# Fitting a nanobody to a bacterial nucleotidyltransferase

Let's begin with a tyrosine. It sits in a loop of our target, a bacterial polymerase beta nucleotidyltransferase domain-containing protein, between a helix and a strand, and offers a binder both an aromatic ring and a hydroxyl. Nobody has made or assayed these binders, so every structure and outcome here is a prediction.

The target: MELDTVTVTQRKEALERELHRIIATLIEQYKPEKIILFGSLATGRMHEWSDIDLLIIKETDKRPLDRPTDIMAMRNYPRIAMDIFIYTPQELAYLMKHGSQFIEEILEQGKVLYEKDNQGVASSSA

The starting nanobody: QVQLQESGGGVVGPGGSLRLACAFSGRISSVTSFAWFRQTPGEERDFVAAINVRDGSTSYGDFVEGRFTITRDNAKNTVNLQMNFLKPEDTADYYCAAVLLLSGGRFRDYWGQGTQVTVSS

In silico complex, binder last:
Amino acid sequence: MELDTVTVTQRKEALERELHRIIATLIEQYKPEKIILFGSLATGRMHEWSDIDLLIIKETDKRPLDRPTDIMAMRNYPRIAMDIFIYTPQELAYLMKHGSQFIEEILEQGKVLYEKDNQGVASSSA
Amino acid sequence: QVQLQESGGGVVGPGGSLRLACAFSGRISSVTSFAWFRQTPGEERDFVAAINVRDGSTSYGDFVEGRFTITRDNAKNTVNLQMNFLKPEDTADYYCAAVLLLSGGRFRDYWGQGTQVTVSS
């Protein structure tokens, strides 16, 4: 069975455009600490059925099960399949300390798309 | 395997009411939230309402102004949107969504195909 190389390229471009919109919305409205892309889009092993895979690090007092509701309230919600993990910095550290190989692979092979730092403020520090 | 099907759309006059329903097929114990969104021609999708499955708490978009109510029917695996005092500005395609918790702490969204609501002036 032959794959259509042009179709895969067009799909990748569409996914990347949708990803850019999603990241901009998350930064503006959700205000996470960090966003890491992983999976096929991050590694370049993309195919027609690829999902957008995101690890979002967000300081929050909300229970893990309640966190997706905040994201659902955002506009520009994509029609592309997404897998999302939402952890606090402390939860991420705990998972790494206890040897989550899945999380370690994301942190090693994923692509950091956003990290809250001096990006929103350009100033001379004292 | 997971499917969402909206129904109840139609044409009504200003000030009228409609009740949208969303039937969920899938493992209901995995669902964390249901929501409704709407999309007007030439616009992006607007958040209408959400309900947290665990504690029943709800939230609404600002434009709702107390006119819409989201509810669940646990027995039928349905989520409803009661829309009262409809305005021409409420004309849109209405979409149901569900967020599921899957293995490994993963959240994934599923969307229906939409149902059309027209409020004629």
């Amino acid at each position: 069975m032959e794959l259509d190389t042009v179709t895969v390229t067009q799909r990748k471009e569409a996914l990347e455009r949708e990803l850019h919109r999603i990241i901009a919305t998350l930064i503006e409205q959700y205000k996470p600490e960090k966003i890491i892309l992983f999976g096929s889009l991050a590694t370049g092993r993309m195919h027609e059925w690829s999902d957008i895979d995101l690890l979002i690090i967000k300081e929050t007092d909300k229970r893990p099960l309640d966190r997706p509701t905040d994201i659902m309230a955002m506009r520009n919600y994509p029609r592309i399949a997404m897998d999302i993990f939402i952890y606090t910095p402390q939860e991420l550290a705990y998972l790494m300390k206890h040897g989550s190989q899945f999380i370690e692979e994301i942190l090693e092979q994923g692509k950091v798309l956003y990290e809250k730092d001096n990006q929103g403020v350009a100033s001379s520090s004292a | 395997q997971v499917q969402l099907q909206e129904s109840g759309g139609g044409v009504v006059g200003p000030g009228g009411s409609l009740r949208l329903a969303c039937a969920f097929s899938g493992r209901i114990s995995s669902v964390t939230s249901f929501a409704w969104f709407r999309q007007t021609p030439g616009e992006e999708r607007d958040f209408v309402a959400a309900i947290n499955v665990r504690d029943g708490s709800t939230s609404y978009g600002d434009f709702v102004e107390g006119r819409f109510t989201i509810t669940r029917d646990n027995a039928k695996n349905t989520v409803n949107l009661q829309m009262n005092f409809l305005k021409p500005e409420d004309t849109a395609d209405y979409y149901c969504a569900a967020v599921l918790l899957l293995s490994g702490g993963r959240f994934r969204d599923y969307w229906g195909q939409g149902t059309q609501v027209t409020v004629s002036s």

Numbering runs sequentially along each chain, without an antibody scheme. Our tyrosine is the target's Tyr77. The nanobody's CDR3 loop reaches from it to the target's Asp83–Tyr87 strand and the helix carrying Pro68 and Met72. Each round mutates the current lead, our best nanobody so far.

## Round 1

We start in CDR3 with Ala97Tyr, Leu101Lys and Arg108Asn. Ala97 grazes target Met72, Leu101 rests on target Leu65, and Arg108 forms salt bridges with target Asp51 and Asp83.

The modelled interface deteriorates sharply, and we keep the starting design. No reliable pose emerges, so lost charge pairing is only a suspect.

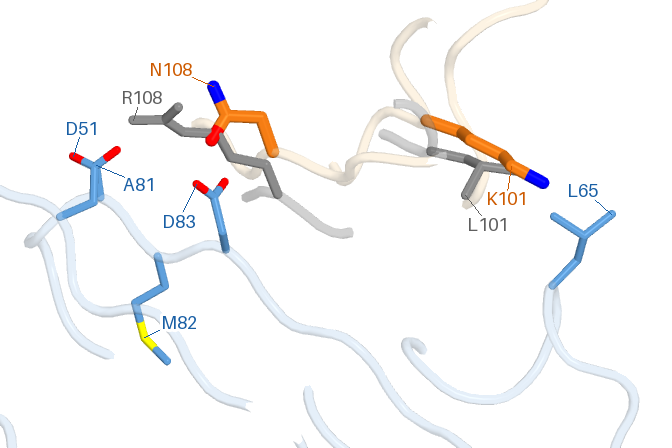
Arg108Asn and Leu101Lys, overlaid on the earlier pose near target Asp51, Asp83 and Leu65, with old side chains gray, new ones orange and target residues blue. The close-ups each come from a single predicted structure, whose polar contacts are dashed; the description keeps to bonds found in a majority of the models.

## Round 2

Next come Gly104Pro, Gly105Tyr and Asp109Asn, all in CDR3. The glycines only skim the target strand, while Asp109 touches and hydrogen-bonds to target Tyr77.

Here the modelled interface improves greatly, and all three mutations enter the current lead. Tyr105 lies against target Pro64, Tyr87 and Glu91, and pairs backbones with Ile86. Asn109 keeps the Tyr77 bond and adds bonds to the target backbone at Ile80 and Met82, plausibly helped by an amide that donates hydrogen bonds where aspartate cannot. Pro104 makes no lasting contact but may stiffen the loop. We cannot apportion the credit.

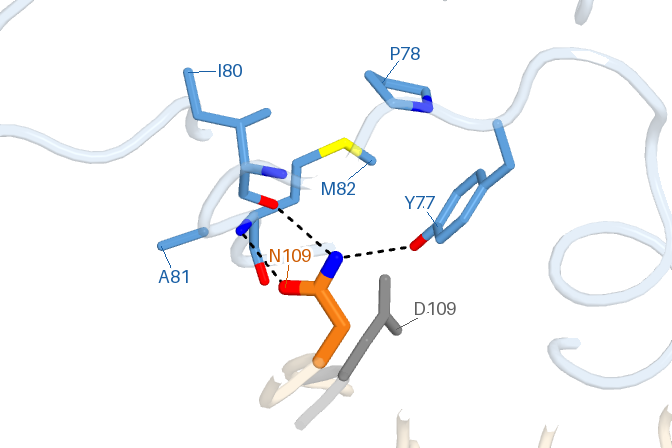
Asp109Asn beside target Tyr77, Ile80 and Met82.

## Round 3

Now take Ala97Phe, Ala98Thr and Tyr105Pro. Both alanines brush target Met72, and Tyr105 holds the strand around target Ile86.

The result is a severe deterioration of the modelled interface. Phe97 reaches target Met72 and Tyr77, and Thr98 engages nothing steadily. Pro105 touches target Phe85 and Tyr87 but loses Pro64, Glu91 and the Ile86 bond. Proline has no backbone NH to donate, which may contribute.

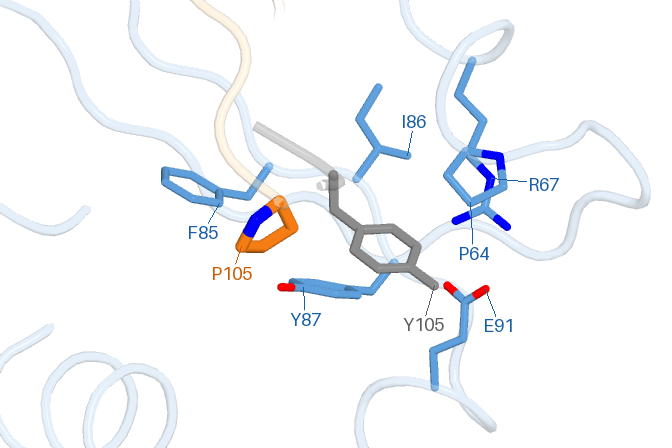
Tyr105Pro near target Pro64, Ile86 and Tyr87.

## Round 4

Ala98Asn, Phe107Thr and Arg108Tyr follow. Ala98 scarcely meets the target, Phe107 nestles against target Pro68 and Ile86, and Arg108 pairs with its aspartates.

The modelled interface deteriorates badly. Asn98 finds no stable partner. Thr107 retains a backbone bond to target Ile84 but loses Ile86, and Tyr108 hydrogen-bonds to target Asp51 without matching its charge. Reduced hydrophobic bulk and missing salt bridges could both matter.

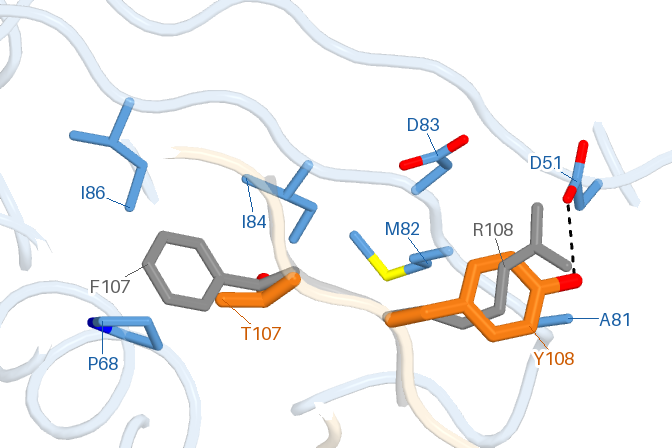
Phe107Thr and Arg108Tyr among target Asp51, Pro68, Asp83 and Ile86.

## Round 5

This round combines Asn52Ser in CDR2 with Phe107Leu and Arg108Tyr. Asn52 hydrogen-bonds to target Thr69, Phe107 bridges helix and strand, and Arg108 faces target Asp51 and Asp83.

We see a steep deterioration in the modelled interface, with no trustworthy pose to inspect. Arginine's removal is a recurring feature, though never an isolated one.

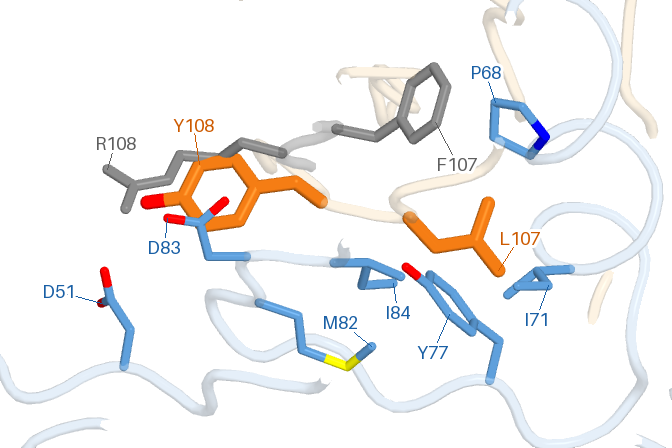
Phe107Leu and Arg108Tyr, overlaid on the earlier pose near target Asp51, Pro68 and Asp83.

## Round 6

Consider Ser59Gln in CDR2, with Leu102Ala and Arg106Phe in CDR3. Ser59 grazes target Ala73 and Leu102 grazes target Asp83. Arg106 lies on target Phe85 and salt-bridges Asp83.

The modelled interface deteriorates. Gln59 makes only glancing contacts, Ala102 has no steady partner, and Phe106 preserves the packing without the charge. The binder's Arg108 also loses target Asp51, so the cost may be partly indirect.

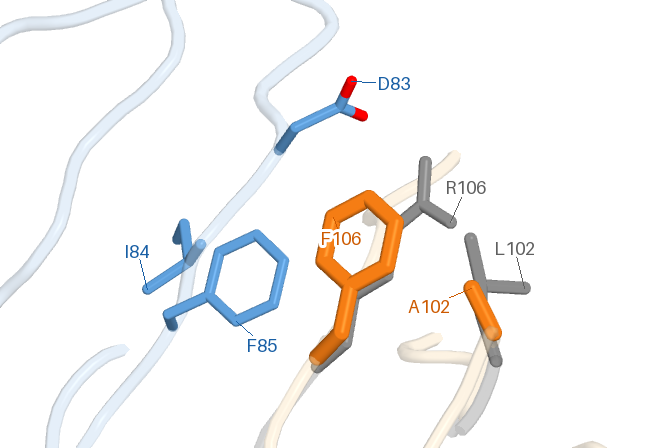
Arg106Phe and Leu102Ala by target Asp83, Ile84 and Phe85.

## Round 7

Our mutations are Asn52Gln, Arg54Asn and Tyr105Leu. In CDR2, Asn52 bonds to target Thr69, and Arg54 pairs with target Asp66, close to the like-charged Arg63. Tyr105 spans target Pro64, Tyr87 and Glu91.

This set makes the modelled interface deteriorate substantially. Gln52 keeps its bond, while Asn54 reduces the salt bridge to a hydrogen bond. Leu105 loses target Glu91 and the Ile86 backbone bond, suggesting that hydrophobicity alone cannot replace the ring.

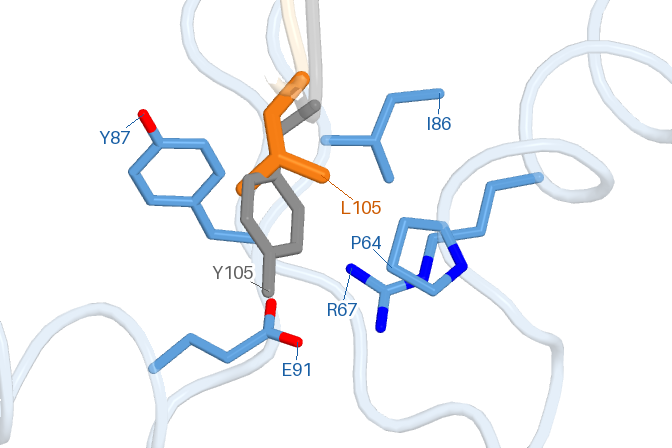
Tyr105Leu near target Pro64, Tyr87 and Glu91.

## Round 8

Ser33Arg in CDR1 joins Ala98Met and Leu102Arg. The original residues touch only lightly: Ser33 at target Thr69 and Met72, Ala98 at Met72, Leu102 at Asp83.

The modelled interface deteriorates. Yet Arg33 bonds to target Thr69 and presses on Met72, while Met98 and Arg102 engage little. The contacts don't explain this outcome.

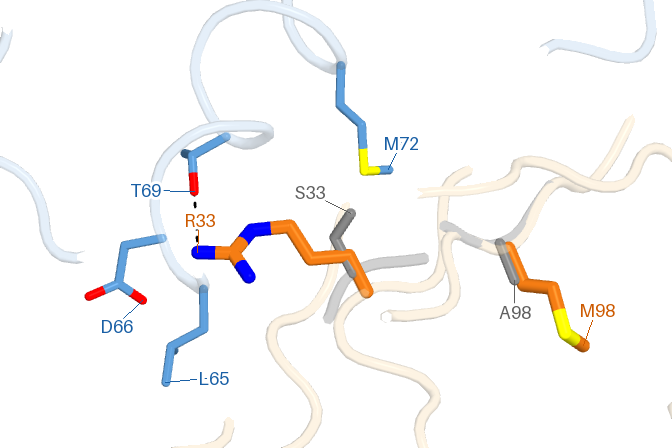
Ser33Arg and Ala98Met near target Thr69 and Met72.

## Round 9

Back in CDR3, we have Tyr105Met, Arg106Val and Asn109Tyr. Tyr105 and Arg106 line the target strand, and Asn109 bonds to target Tyr77, Ile80 and Met82.

The deterioration of the modelled interface is large, and no dependable pose remains. Perhaps a bulky tyrosine cannot fit asparagine's hydrogen-bond network, but the ring at 105 is gone too.

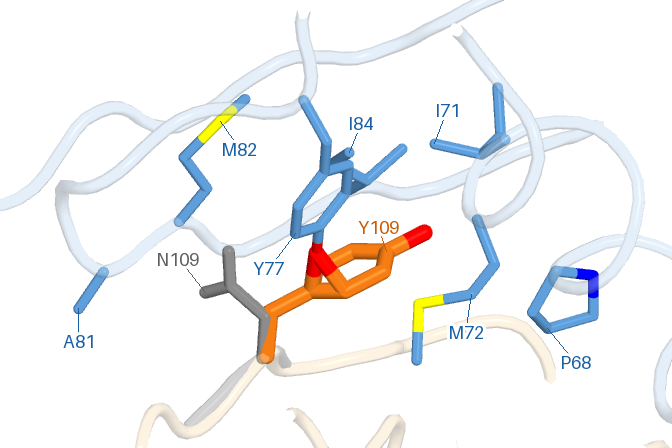
Asn109Tyr with target Tyr77, Ala81 and Met82.

## Round 10

Now for Leu101Pro, Tyr105His and Arg106Asp. Leu101 touches target Leu65, Tyr105 covers the target's Pro64–Tyr87 patch, and Arg106 pairs with target Asp83.

The modelled interface is essentially unchanged, so the current lead stays. Pro101 still meets target Leu65. His105 reproduces tyrosine's contacts and hydrogen-bonds to target Glu91, so another polar ring seems to serve. Asp106 keeps only target Phe85, suggesting its salt bridge is dispensable, unless gains elsewhere compensate.

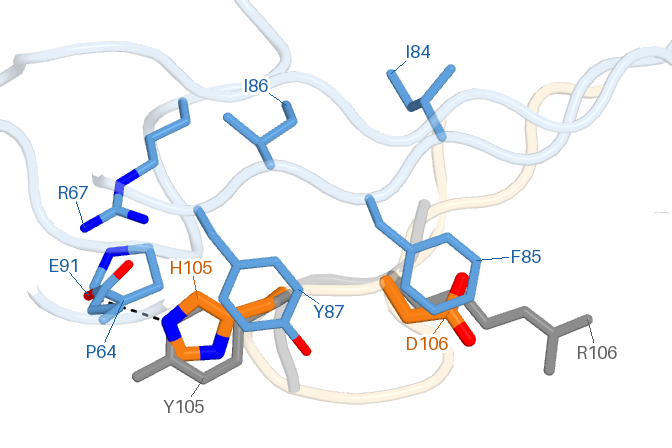
Tyr105His and Arg106Asp near target Phe85, Tyr87 and Glu91.

## Round 11

Here are Ser33Met, Arg54Lys and Tyr105Ser. Ser33 skims the target helix, Arg54 salt-bridges target Asp66, and Tyr105 leans on target Pro64, Tyr87 and Glu91.

With these, the modelled interface deteriorates. Met33 settles against target Thr69 and Met72, but Lys54 has no steady partner despite its charge. Ser105 keeps target Ile86 and Tyr87 while losing Pro64 and Glu91, probably for lack of reach.

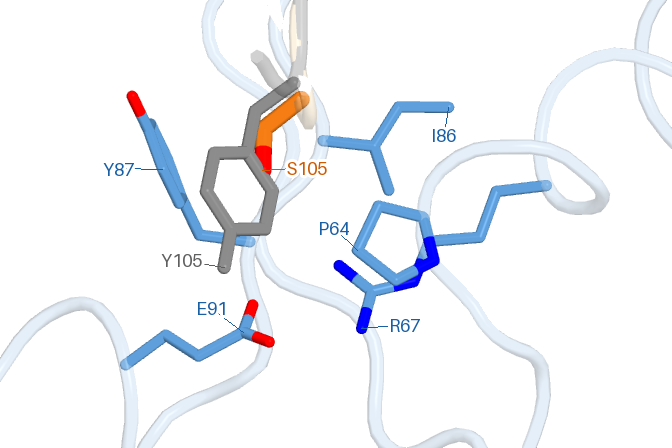
Tyr105Ser near target Pro64, Ile86 and Tyr87.

## Round 12

We turn to Ile28Thr and Thr32Val in CDR1, plus Leu101Arg. Ile28 has no regular target contact, Thr32 brushes target Leu65 and Pro68, and Leu101 rests on Leu65.

The modelled interface improves, and we carry all three forward. Val32 swaps a hydroxyl for a methyl and sits against target Pro68, a plausible hydrophobic gain. Arg101 maintains contact with target Leu65, which the binder's Arg54 now also touches. Thr28 stays uninvolved. No mutation is tested alone.

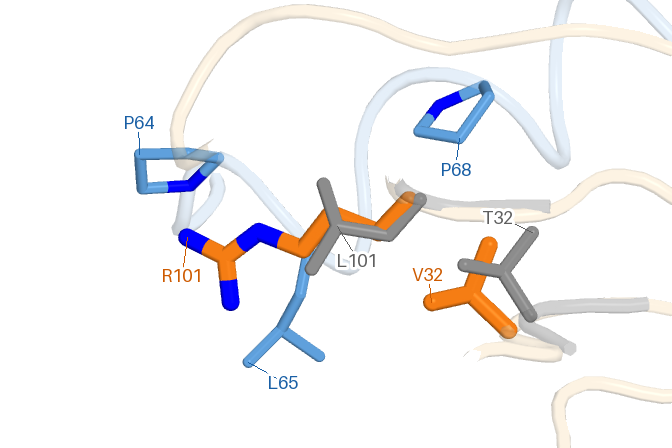
Thr32Val and Leu101Arg beside target Pro64, Leu65 and Pro68.

## Round 13

Next are Val32Thr, Tyr105Leu and Arg106Pro. Val32 contacts target Pro68, while Tyr105 and Arg106 run along the target strand from Asp83 to Tyr87.

The modelled interface deteriorates heavily, leaving no credible pose. Proline might distort the strand pairing, though the other substitutions could also be responsible.

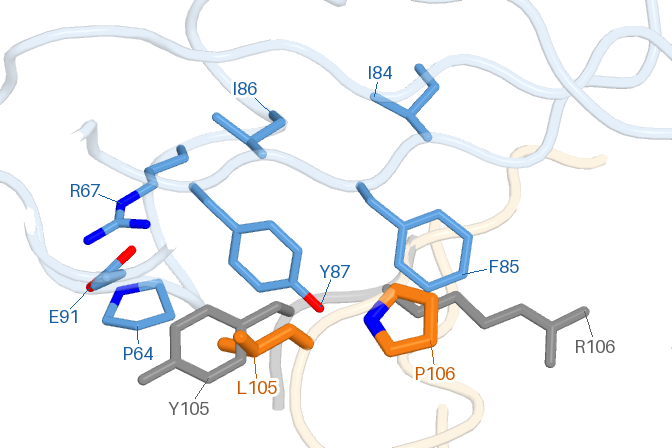
Tyr105Leu and Arg106Pro by target Phe85, Ile86 and Tyr87.

## Round 14

Take Ser59Gly, Tyr105Glu and Phe107Met. Ser59 hardly touches target Ala73, Tyr105 reaches target Pro64 and Glu91, and Phe107 contacts target Leu65, Pro68 and Ile86.

A major deterioration of the modelled interface follows. Gly59 has no steady contact, and Met107 loses target Leu65. Glu105 shifts to target Phe85 and Tyr87 and drops the Ile86 bond, possibly repelled by Glu91.

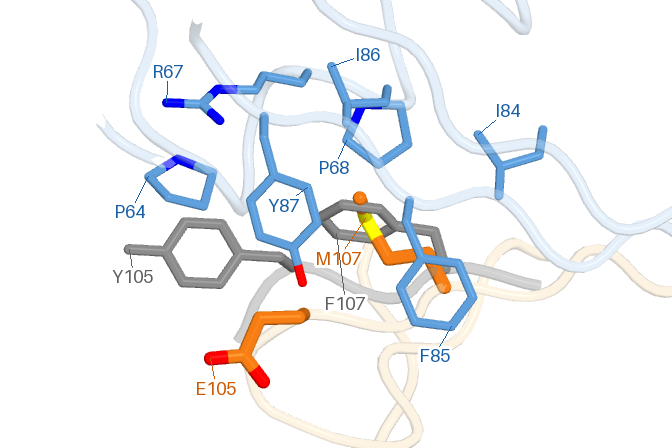
Phe107Met and Tyr105Glu near target Pro68, Ile86 and Tyr87.

## Round 15

Asn52Leu, Val99Leu and Arg108Asn come together. Asn52 bonds to target Asp66 and Thr69, Val99 in CDR3 fits against target Pro68 and Met72, and Arg108 pairs with target Asp51.

The modelled interface deteriorates drastically. Without a convincing pose, we can only suspect lost polar pairing or crowding at the helix.

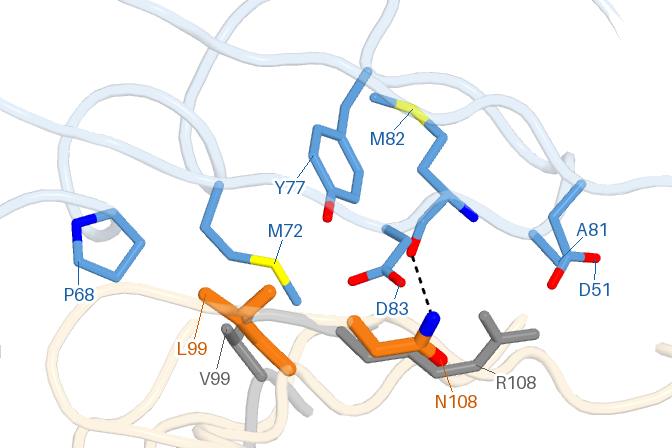
Val99Leu and Arg108Asn with target Asp51, Pro68 and Met72.

## Round 16

Now we examine Arg101Pro, Arg106Gly and Phe107Trp. Arg101 touches target Leu65, Arg106 holds target Asp83 and Phe85, and Phe107 sits between helix and strand.

The modelled interface holds about level, and we retain the current lead. Pro101 and Gly106 make little contact, but Trp107 spreads over target Arg67, Pro68, Ile84 and Ile86, and the binder's Leu102 covers target Asp83 and Phe85. These gains may offset the losses.

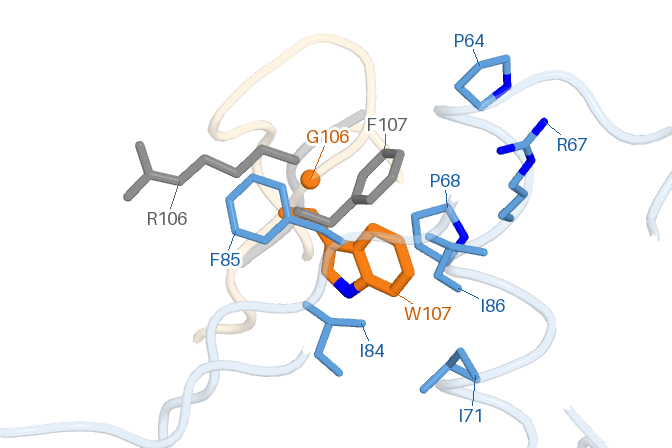
Phe107Trp and Arg106Gly near target Arg67, Pro68, Ile84 and Phe85.

## Round 17

Consider Ser33Ala, Arg101Pro and Tyr105Leu. Ser33 grazes target Thr69 and Met72, Arg101 meets target Leu65, and Tyr105 extends to target Glu91.

The modelled interface deteriorates. Ala33 and Pro101 keep similar contacts. Leu105 retains the backbone bond to target Ile86 this time but misses Glu91, again pointing to the ring's value.

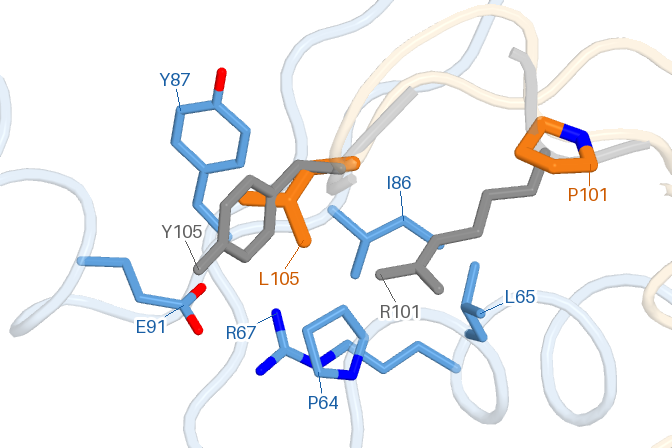
Tyr105Leu and Arg101Pro near target Leu65, Tyr87 and Glu91.

## What this target wants

Our best design comes from round 12 and includes the mutations of round 2: QVQLQESGGGVVGPGGSLRLACAFSGRTSSVVSFAWFRQTPGEERDFVAAINVRDGSTSYGDFVEGRFTITRDNAKNTVNLQMNFLKPEDTADYYCAAVLRLSPYRFRNYWGQGTQVTVSS

Its modelled interface is greatly improved over the start, although the prediction is only moderately confident.

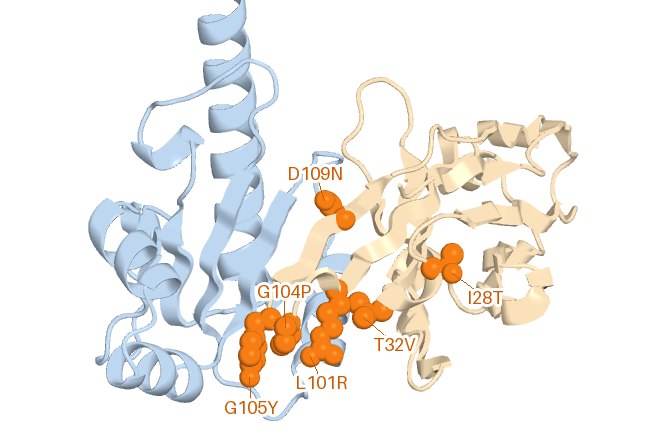
The final complex, with the target pale blue, the binder pale orange and side chains that differ from the start as orange spheres.

The predictions favor a CDR3 that pairs backbones with target Ile84 and Ile86. Binder position 105 prefers a polar ring, tyrosine or histidine, against target Pro64, Tyr87 and Glu91. Position 107 suits a large aromatic between target Pro68 and Ile86. They also favor Arg108 facing target Asp51, and Asn109 bonding to target Tyr77 and the neighbouring backbone.

Along the target helix, the preferred arrangement has compact hydrophobic Val32 and Val99 on Pro68, with Asn52 and Arg54 addressing Asp66. Framework residues Phe37, Phe47 and Trp111 cover target Met72, Ala73 and Tyr77, while Glu44 pairs with target Arg21. Binder positions 101 and 106 appear more flexible.

The predictions argue against giving up the rings at 105 and 107, neutralizing 108, or enlarging the alanines at 97 and 98. Because mutations always come in groups, each preference remains an inference.